# Side-chain replacements at the interface of a minibinder with Immunity protein 10

## The starting design

The starting design was an 82-residue minibinder that lay against Immunity protein 10 from Actinomycetes, meeting it mainly through β-strands. All complexes were modelled, so both the structures and the binding outcomes are predictions rather than measurements.

Target sequence: MTIKFTAQVVGVEELPDEETLLAGVAEHEDGSGLSLTFMCGLYEPDEQDTALGMDSYCLVTPDQGTAYGGVSEATLQDGVLRVVVAEHDLEALKLDETDIEAGLAVDNESVEQLRRGLRRILAYGRLDARPAIIRL

Starting binder sequence: MKKGESKKFKAILESPEGKKFKVKATVKLMIGGIFVVSAPIGIKALIKKDYFEKNLVEEYDGKNVYDIELSNGRKVLLKQIQ

The predicted pose of the binder on its target:
Amino acid sequence: MTIKFTAQVVGVEELPDEETLLAGVAEHEDGSGLSLTFMCGLYEPDEQDTALGMDSYCLVTPDQGTAYGGVSEATLQDGVLRVVVAEHDLEALKLDETDIEAGLAVDNESVEQLRRGLRRILAYGRLDARPAIIRL
Amino acid sequence: MKKGESKKFKAILESPEGKKFKVKATVKLMIGGIFVVSAPIGIKALIKKDYFEKNLVEEYDGKNVYDIELSNGRKVLLKQIQ
């Protein structure tokens, strides 16, 4: 089974003061409903990041499902973002299914900004957290 | 909090193994109902606004205290400074 939704909101934001990069897709502007939010630091993880297990990108789902790493596939094609998560992260991500598809109901420029943001985020940090399949 | 507004907190971060780190952290509200929690030394966390707000555990002198589980045993206690 695949979790499917239409994203009315797509955003990529670099936050220099917070030293983070965000990219996300969501059903609604207020954050209700289904969403996928990705984050990484702007600088390489340090010793404290590693000690806290925060030395990779972060994925946040509804109800504060959270994983550092855990994406096995990310594909963006024909206005559909497909994300597959590792089965062992389902509990932490509070998801019932590994496969998620978001139809992006936004303009092409927003889709291209999302593509670029995800390329950066999913490559951040420890190498074993990088998805095996990246078609961005 | 208003979009784009930042507030400062004293934070105690706890690793899954129970190791604690005391830092000052900034919490900023973003579009899509997301709080970004950051600190100069290695804290990068995303907390959904509704999850953040429902984990308010204390209010003192107009300042809030939040006790939040981030993932897999990672915890942060945030005590508002301003």

The binder's fourth strand crossed the target's sheet, making backbone hydrogen bonds to target Gln64 and Tyr68. On one side, binder Lys28 formed a salt bridge with target Glu18. On the other, binder Leu13, Ser15 and Phe21 gathered around Leu52 in a target helix. Each mutant was made from, and compared with, the best design up to that point, termed the current lead.

## The central strand and its neighbours

The first mutant, L46F+Y51H, replaced binder Leu46, which rested on target Leu22, Thr37, Met39 and Val60, and binder Tyr51, which lay against target Gln64. The modelling indicated that this variant may well bind far less tightly than the starting design. No reliable pose emerged. Phenylalanine may have crowded the site, although the loss of tyrosine could also have been responsible.

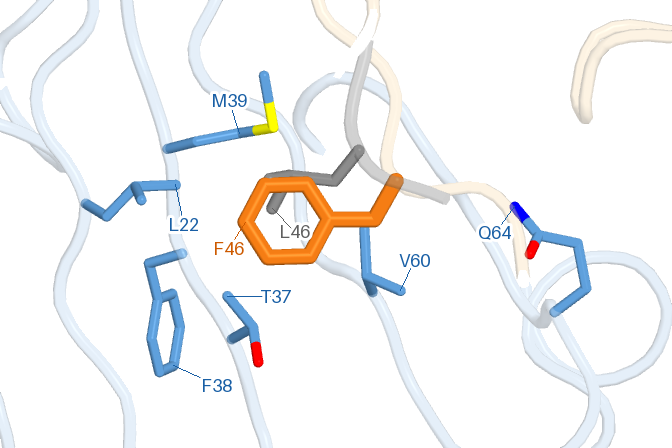
L46F among target Leu22, Thr37, Met39 and Val60, with the old side chain gray, the new one orange and target residues blue. Each close-up shows one of several predicted models, with close polar atoms joined by dashes; only those that persist from model to model count as bonds in the text.

E17D+K44D altered binder Glu17, which grazed target Ala51, and binder Lys44, which extended over target Glu19, Thr20, Met39 and Gly41. Against the current lead, predicted binding was much weaker. The binder could not be placed with confidence. A carboxylate near target Glu19 would plausibly be repelled, but the two replacements were not separated.

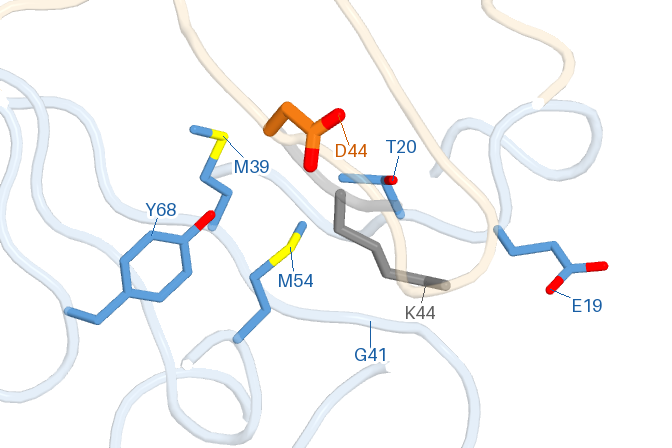
K44D beside target Glu19, Thr20, Met39 and Tyr68.

I41K changed a loop isoleucine that scarcely reached target Asp46 and Gln48. Carrying it, the binder was predicted to bind far more strongly, and it became the current lead. Binder Lys41 made a backbone hydrogen bond to target Glu19. Removing the β-branched side chain may have let the loop settle against this acidic edge.

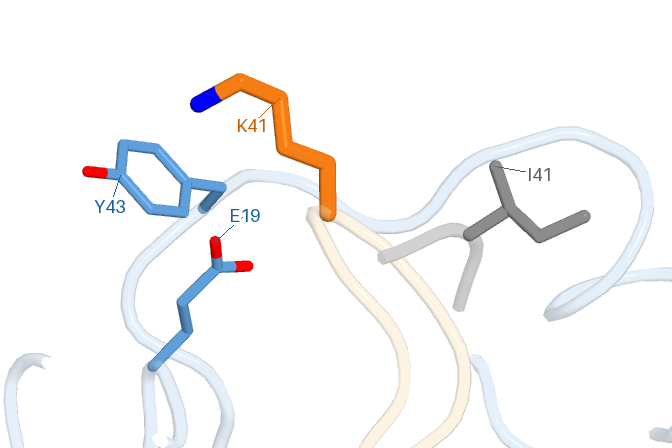
I41K near target Glu19 and Tyr43, with the old binder laid onto the new pose.

Y51S removed the binder ring that covered target Gln64. Its main computed effect was to weaken the interaction severely. No dependable complex was obtained, suggesting that serine was too short to provide the support that tyrosine gave beside the central strand.

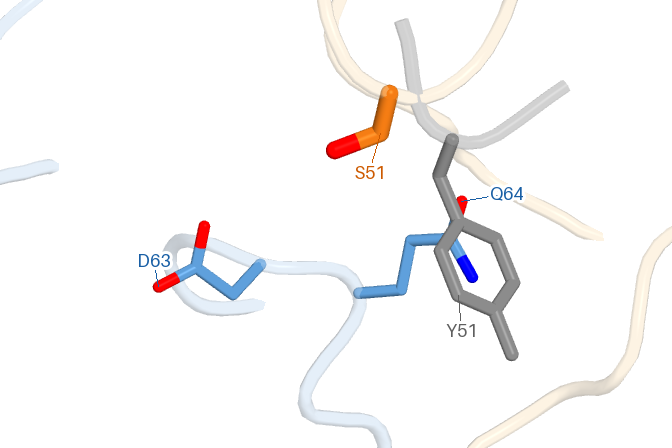
Y51S next to target Asp63 and Gln64.

## The flanks of the interface

K28R exchanged the lysine paired with target Glu18 for another cation. In terms of predicted binding, this was a large step backward. The pose became uncertain even though the charge was kept, so the site may depend on the size or geometry of the lysine side chain.

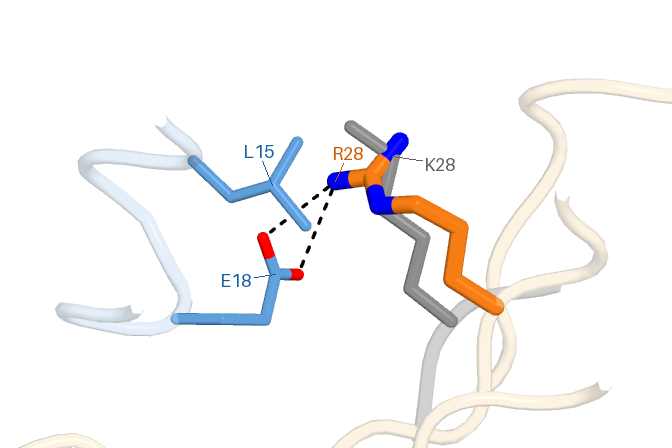
K28R near target Leu15 and Glu18.

E14L replaced a first-strand glutamate that only brushed target Leu52. It weakened the modelled binding. Leucine came no more firmly into contact, and neighbouring binder Leu13 lost its packing against target Met54, pointing to an indirect effect on how the strand sat.

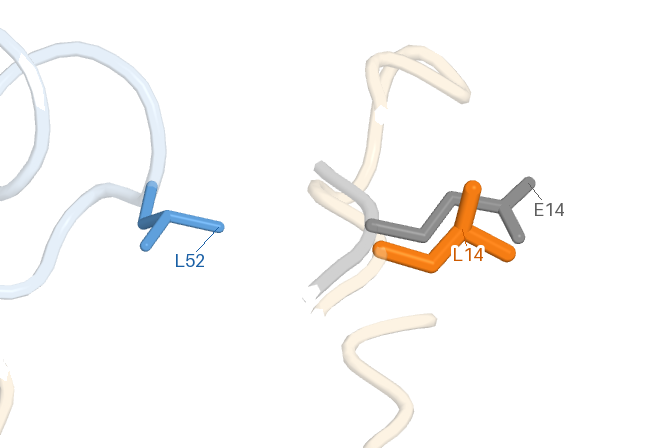
E14L with target Leu52.

K28Y put an aromatic ring in place of the binder's salt-bridge partner for target Glu18. Taken alone, this variant was expected to bind far less tightly than the current lead. No convincing arrangement was found. Tyrosine cannot form the ion pair, although the arginine result implied that charge was not the only requirement.

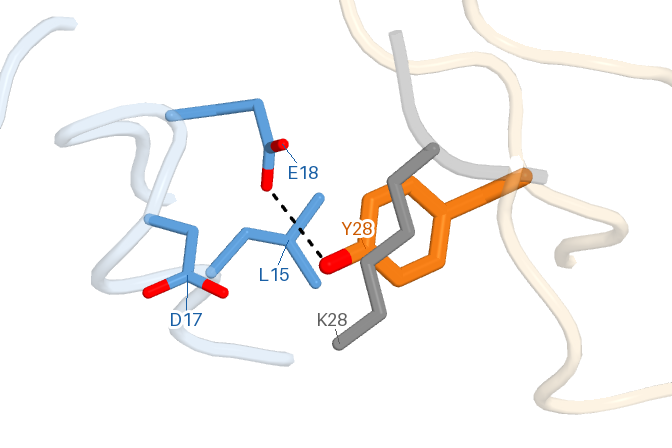
K28Y beside target Leu15, Asp17 and Glu18.

E14W+G32F enlarged binder Glu14, at the fringe of target Leu52, and binder Gly32, which skirted the target loop from Glu29 to Gly31. Relative to the current lead, computed binding was stronger, and both replacements were carried forward. Binder Trp14 remained peripheral, whereas Phe32 lay across target Val9, Val10, Gly24, Val25 and Ala26. Binder Ile31 also gained contact with target Gly11. Covering these small, nonpolar residues with a flat ring was the likelier source of the gain, though G32F was not tested alone.

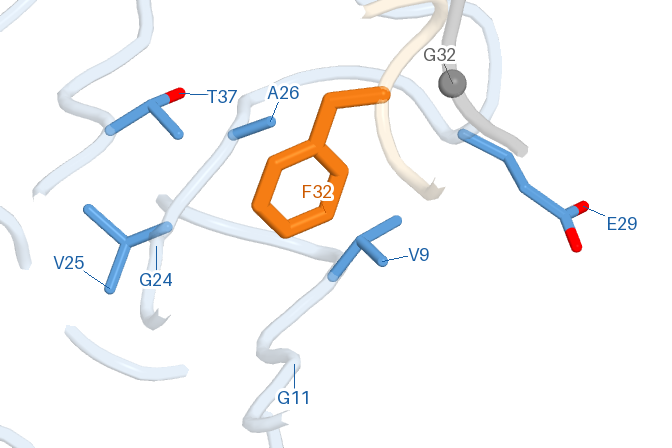
G32F against target Val9, Gly24, Val25 and Ala26.

L13I substituted an isomer for the binder leucine resting on target Leu52. With this replacement, predicted affinity was about the same, and the current lead was retained. Isoleucine still met target Leu52, so this contact apparently tolerated a shift in branching.

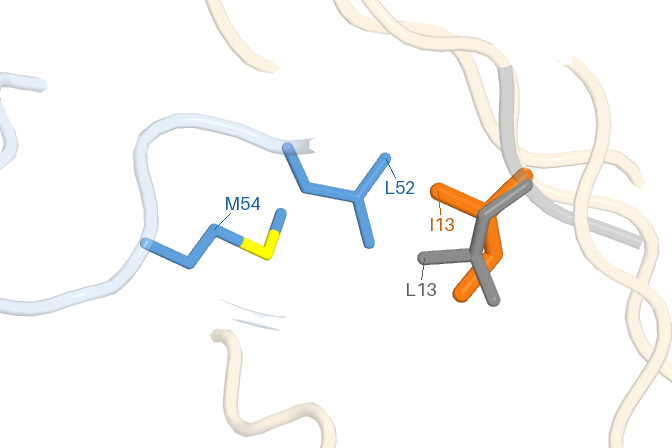
L13I beside target Leu52 and Met54.

L70W replaced a leucine lying at the limit of contact with target Met54, Gln64 and Thr66. It left the modelled interaction essentially as strong as before and was not adopted. The indole reached target Met54 and Thr66, but binder Ser15 and Ile43 drew away from target Leu52. These changes may have cancelled out.

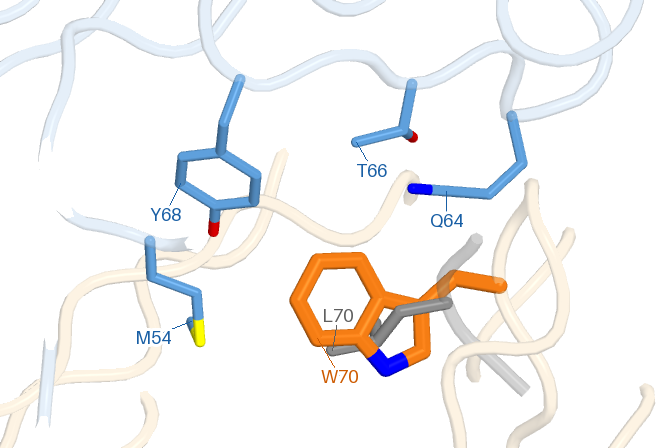
L70W near target Met54, Gln64, Thr66 and Tyr68.

## The second and third strands and their loops

I31F+F32N changed binder Ile31, which contacted target Gly11 and Glu13, together with the ring covering the patch around target Val9. For predicted binding, it was a major setback. Neither new side chain made more than a glancing contact, and binder Asn32 lay near the target's Glu29 loop. Uncovering the nonpolar patch probably contributed, although the share due to I31F was unresolved.

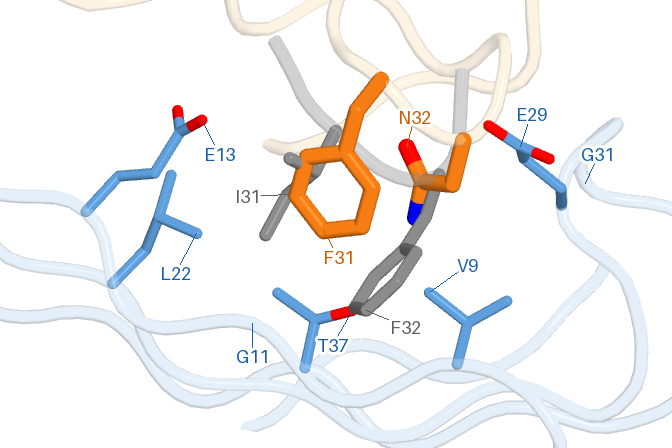
I31F+F32N with target Val9, Gly11, Glu13 and Glu29.

S38N+K41I replaced binder Ser38, which touched target Glu18, and reverted binder Lys41, which hydrogen-bonded through the backbone to target Glu19. The pair greatly weakened computed binding. Binder Asn38 gained a hydrogen bond to the backbone of target Glu18, but Ile41 lost the bond to Glu19. Given the earlier effect of I41K alone, the reversion could account for the decline.

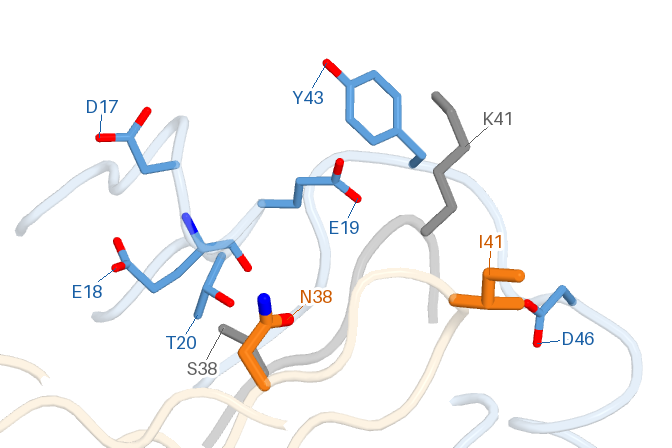
S38N+K41I near target Glu18, Glu19, Tyr43 and Asp46.

W14E+M30I restored glutamate where binder Trp14 grazed target Leu52, and replaced binder Met30, which spanned target Leu15 and Leu22. According to the prediction, this variant may well bind more tightly, and it became the current lead. Binder Ile30 kept only the contact with target Leu22, while binder Leu13 regained target Met54. That contact had disappeared with both leucine and tryptophan at binder position 14, so the reversion may have helped, as may the less flexible isoleucine.

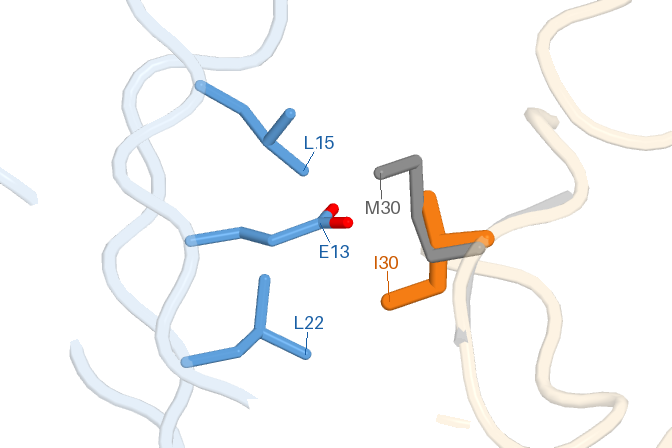
M30I among target Glu13, Leu15 and Leu22.

F21L+N72S shortened binder Phe21, which lay on target Gln48, Ala51 and Leu52, and binder Asn72, which hardly met target Asp89 and Ala92. Compared with the current lead, modelled binding was far weaker. Binder Leu21 held no steady contact, and Leu13 and Ser15 also parted from target Leu52. The ring therefore seemed to anchor this flank, although N72S could have contributed.

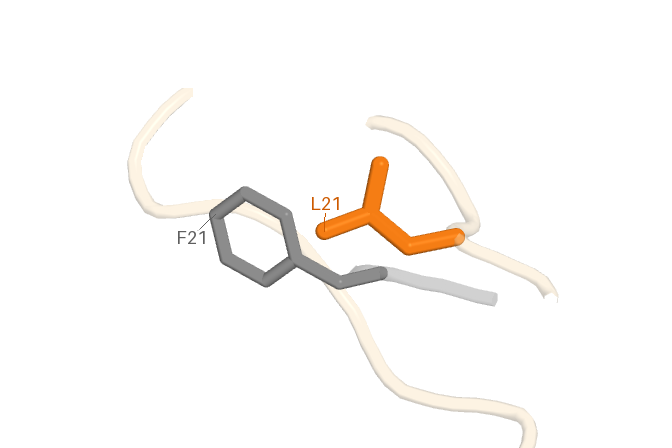
F21L with the old binder laid onto the new pose and no target residue close enough to be drawn.

I31V+F32Y trimmed the isoleucine over target Gly11 and Glu13 and added a hydroxyl to the ring on the target's Val9 patch. Carrying both, the design was predicted to be a weaker binder. Binder Val31 barely reached target Glu13, and Tyr32 left the patch for the margin of target Glu29 and Asp30. The cost of burying a hydroxyl, reduced support from valine, or both could explain this.

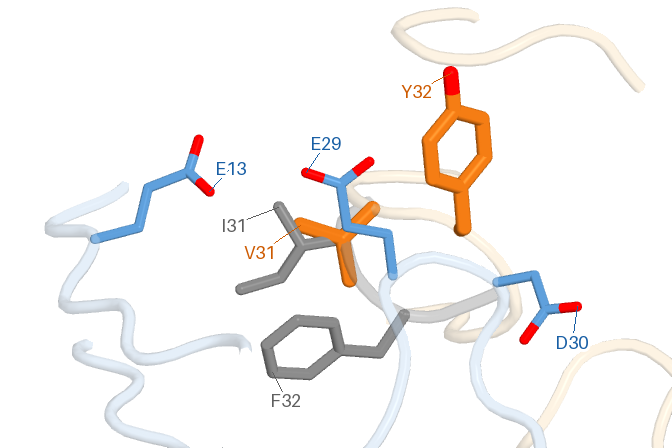
I31V+F32Y near target Glu13, Glu29 and Asp30, with the old binder laid onto the new pose.

## The surface around target Met54 and Tyr68

R74I replaced an arginine that hydrogen-bonded to the backbone of target Leu52 and Gly53 and leaned on Met54 and Tyr68. The key prediction was a stronger interaction, and the replacement was kept. Isoleucine gave up those bonds but preserved the packing against Met54 and Tyr68, while binder Ser71 gained a hydrogen bond to the backbone of target Gln64. A compact hydrocarbon may cover this surface without the cost of partly desolvating a charge.

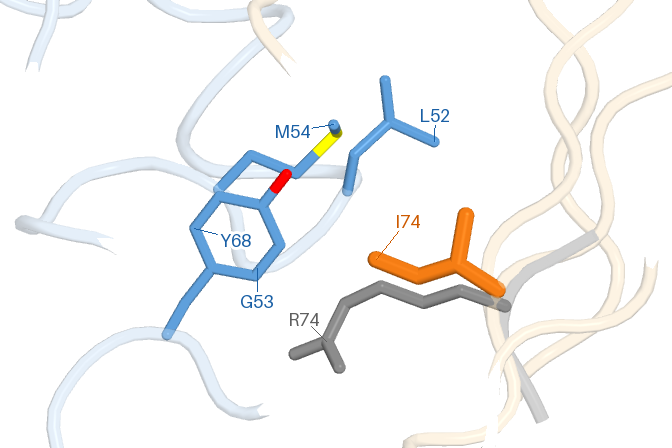
R74I against target Leu52, Gly53, Met54 and Tyr68.

L13F+S71F introduced rings at binder Leu13, which touched target Leu52 and Met54, and binder Ser71, which bonded to the target backbone at Gln64, Thr66 and Ala92. In computed binding it was neither a gain nor a loss, so the current lead stood. Binder Phe13 kept target Leu52, and Phe71 settled on target Met54, Thr66 and Tyr68. New packing perhaps offset the lost hydrogen bonds.

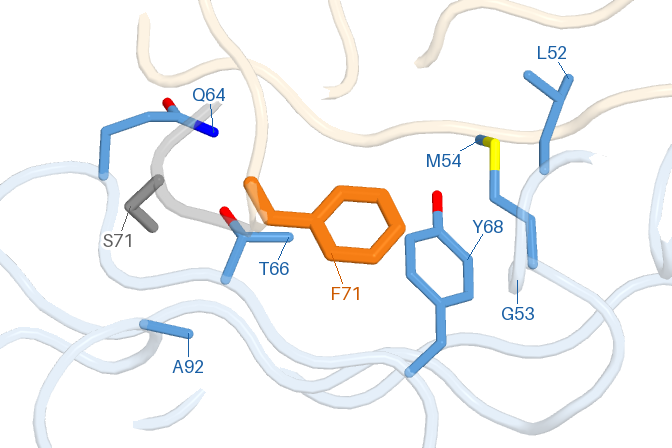
S71F beside target Met54, Thr66, Tyr68 and Ala92.

K41Y+A45V changed binder Lys41, which engaged target Glu19 and Tyr43, and binder Ala45, which lay loosely near target Met39, Met54 and Tyr68. The pair left predicted binding about unchanged and was not carried forward. Binder Tyr41 reproduced both the backbone hydrogen bond and the packing of lysine, suggesting that charge was dispensable there. Binder Val45 reached target Met54, but Leu13 lost its contact with that residue.

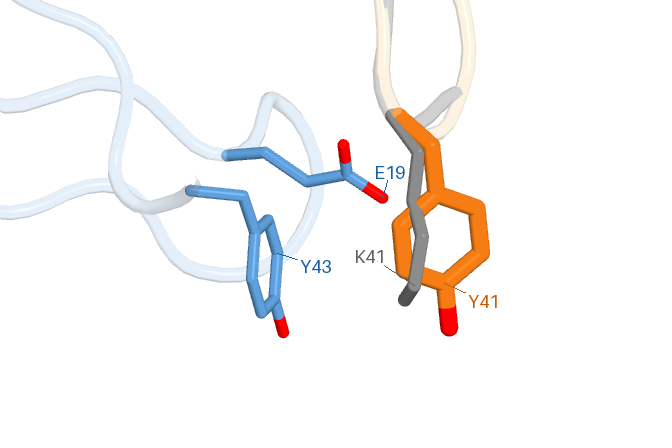
K41Y with target Glu19 and Tyr43.

F21Y+K44S modified the binder ring on target Gln48, Ala51 and Leu52 and shortened binder Lys44, by then in a salt bridge with target Glu19. This variant was expected to bind less tightly than the current lead. Binder Tyr21 retained the helix contacts, whereas Ser44 hydrogen-bonded to target Thr20 and kept the backbone bond to Tyr68 but lost the salt bridge. That loss was a plausible cause, although a penalty from F21Y could not be excluded.

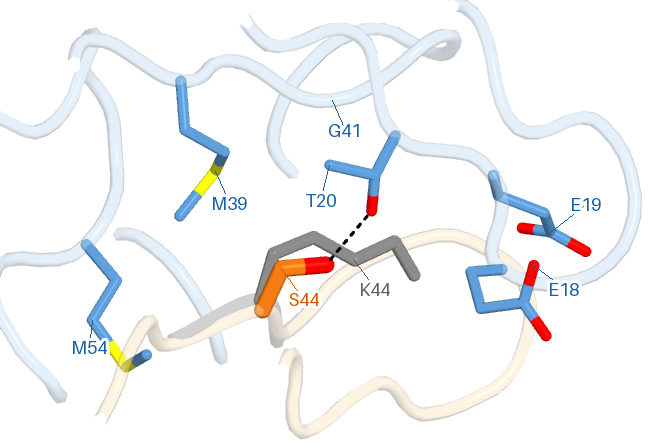
K44S near target Glu19, Thr20 and Met39.

## What the target asks of a binder

The best design overall carried M30I+G32F+I41K+R74I. Its interface was modelled with confidence, and its predicted binding was far stronger than that of the starting design.

Final binder sequence: MKKGESKKFKAILESPEGKKFKVKATVKLIIFGIFVVSAPKGIKALIKKDYFEKNLVEEYDGKNVYDIELSNGIKVLLKQIQ

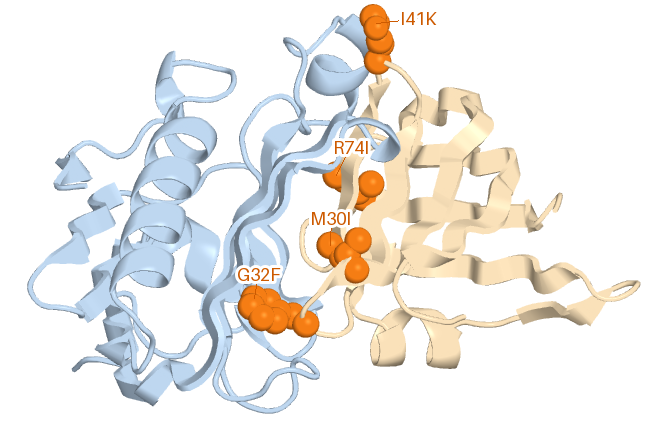
The final complex, with the target pale blue, the binder pale orange and the side chains that differ from the start as orange spheres.

The predictions favored a central binder strand hydrogen-bonded to target Gln64 and Tyr68, with Leu46 on the target's sheet and Tyr51 over Gln64. Around it they favored nonpolar binder side chains: Phe32 on the target's Val9 patch with Ile30 and Ile31 alongside, an aromatic ring at position 21 against target Leu52, and Ile74 on target Met54 and Tyr68. At the acidic edge they favored binder Lys28 and Lys44 opposite target Glu18 and Glu19, and either lysine or tyrosine at binder position 41. The preferences at positions 21, 30, 31, 32, 44 and 46 rested on paired replacements and were less certain.

The predictions argued against arginine or tyrosine at binder position 28, serine at 51, isoleucine at 41 and leucine at the peripheral position 14. More tentatively, they disfavored polar groups at 32, leucine at 21, phenylalanine at 46, and aspartate or serine at 44. Larger rings at 13, 70 and 71 were tolerated but brought no computed gain.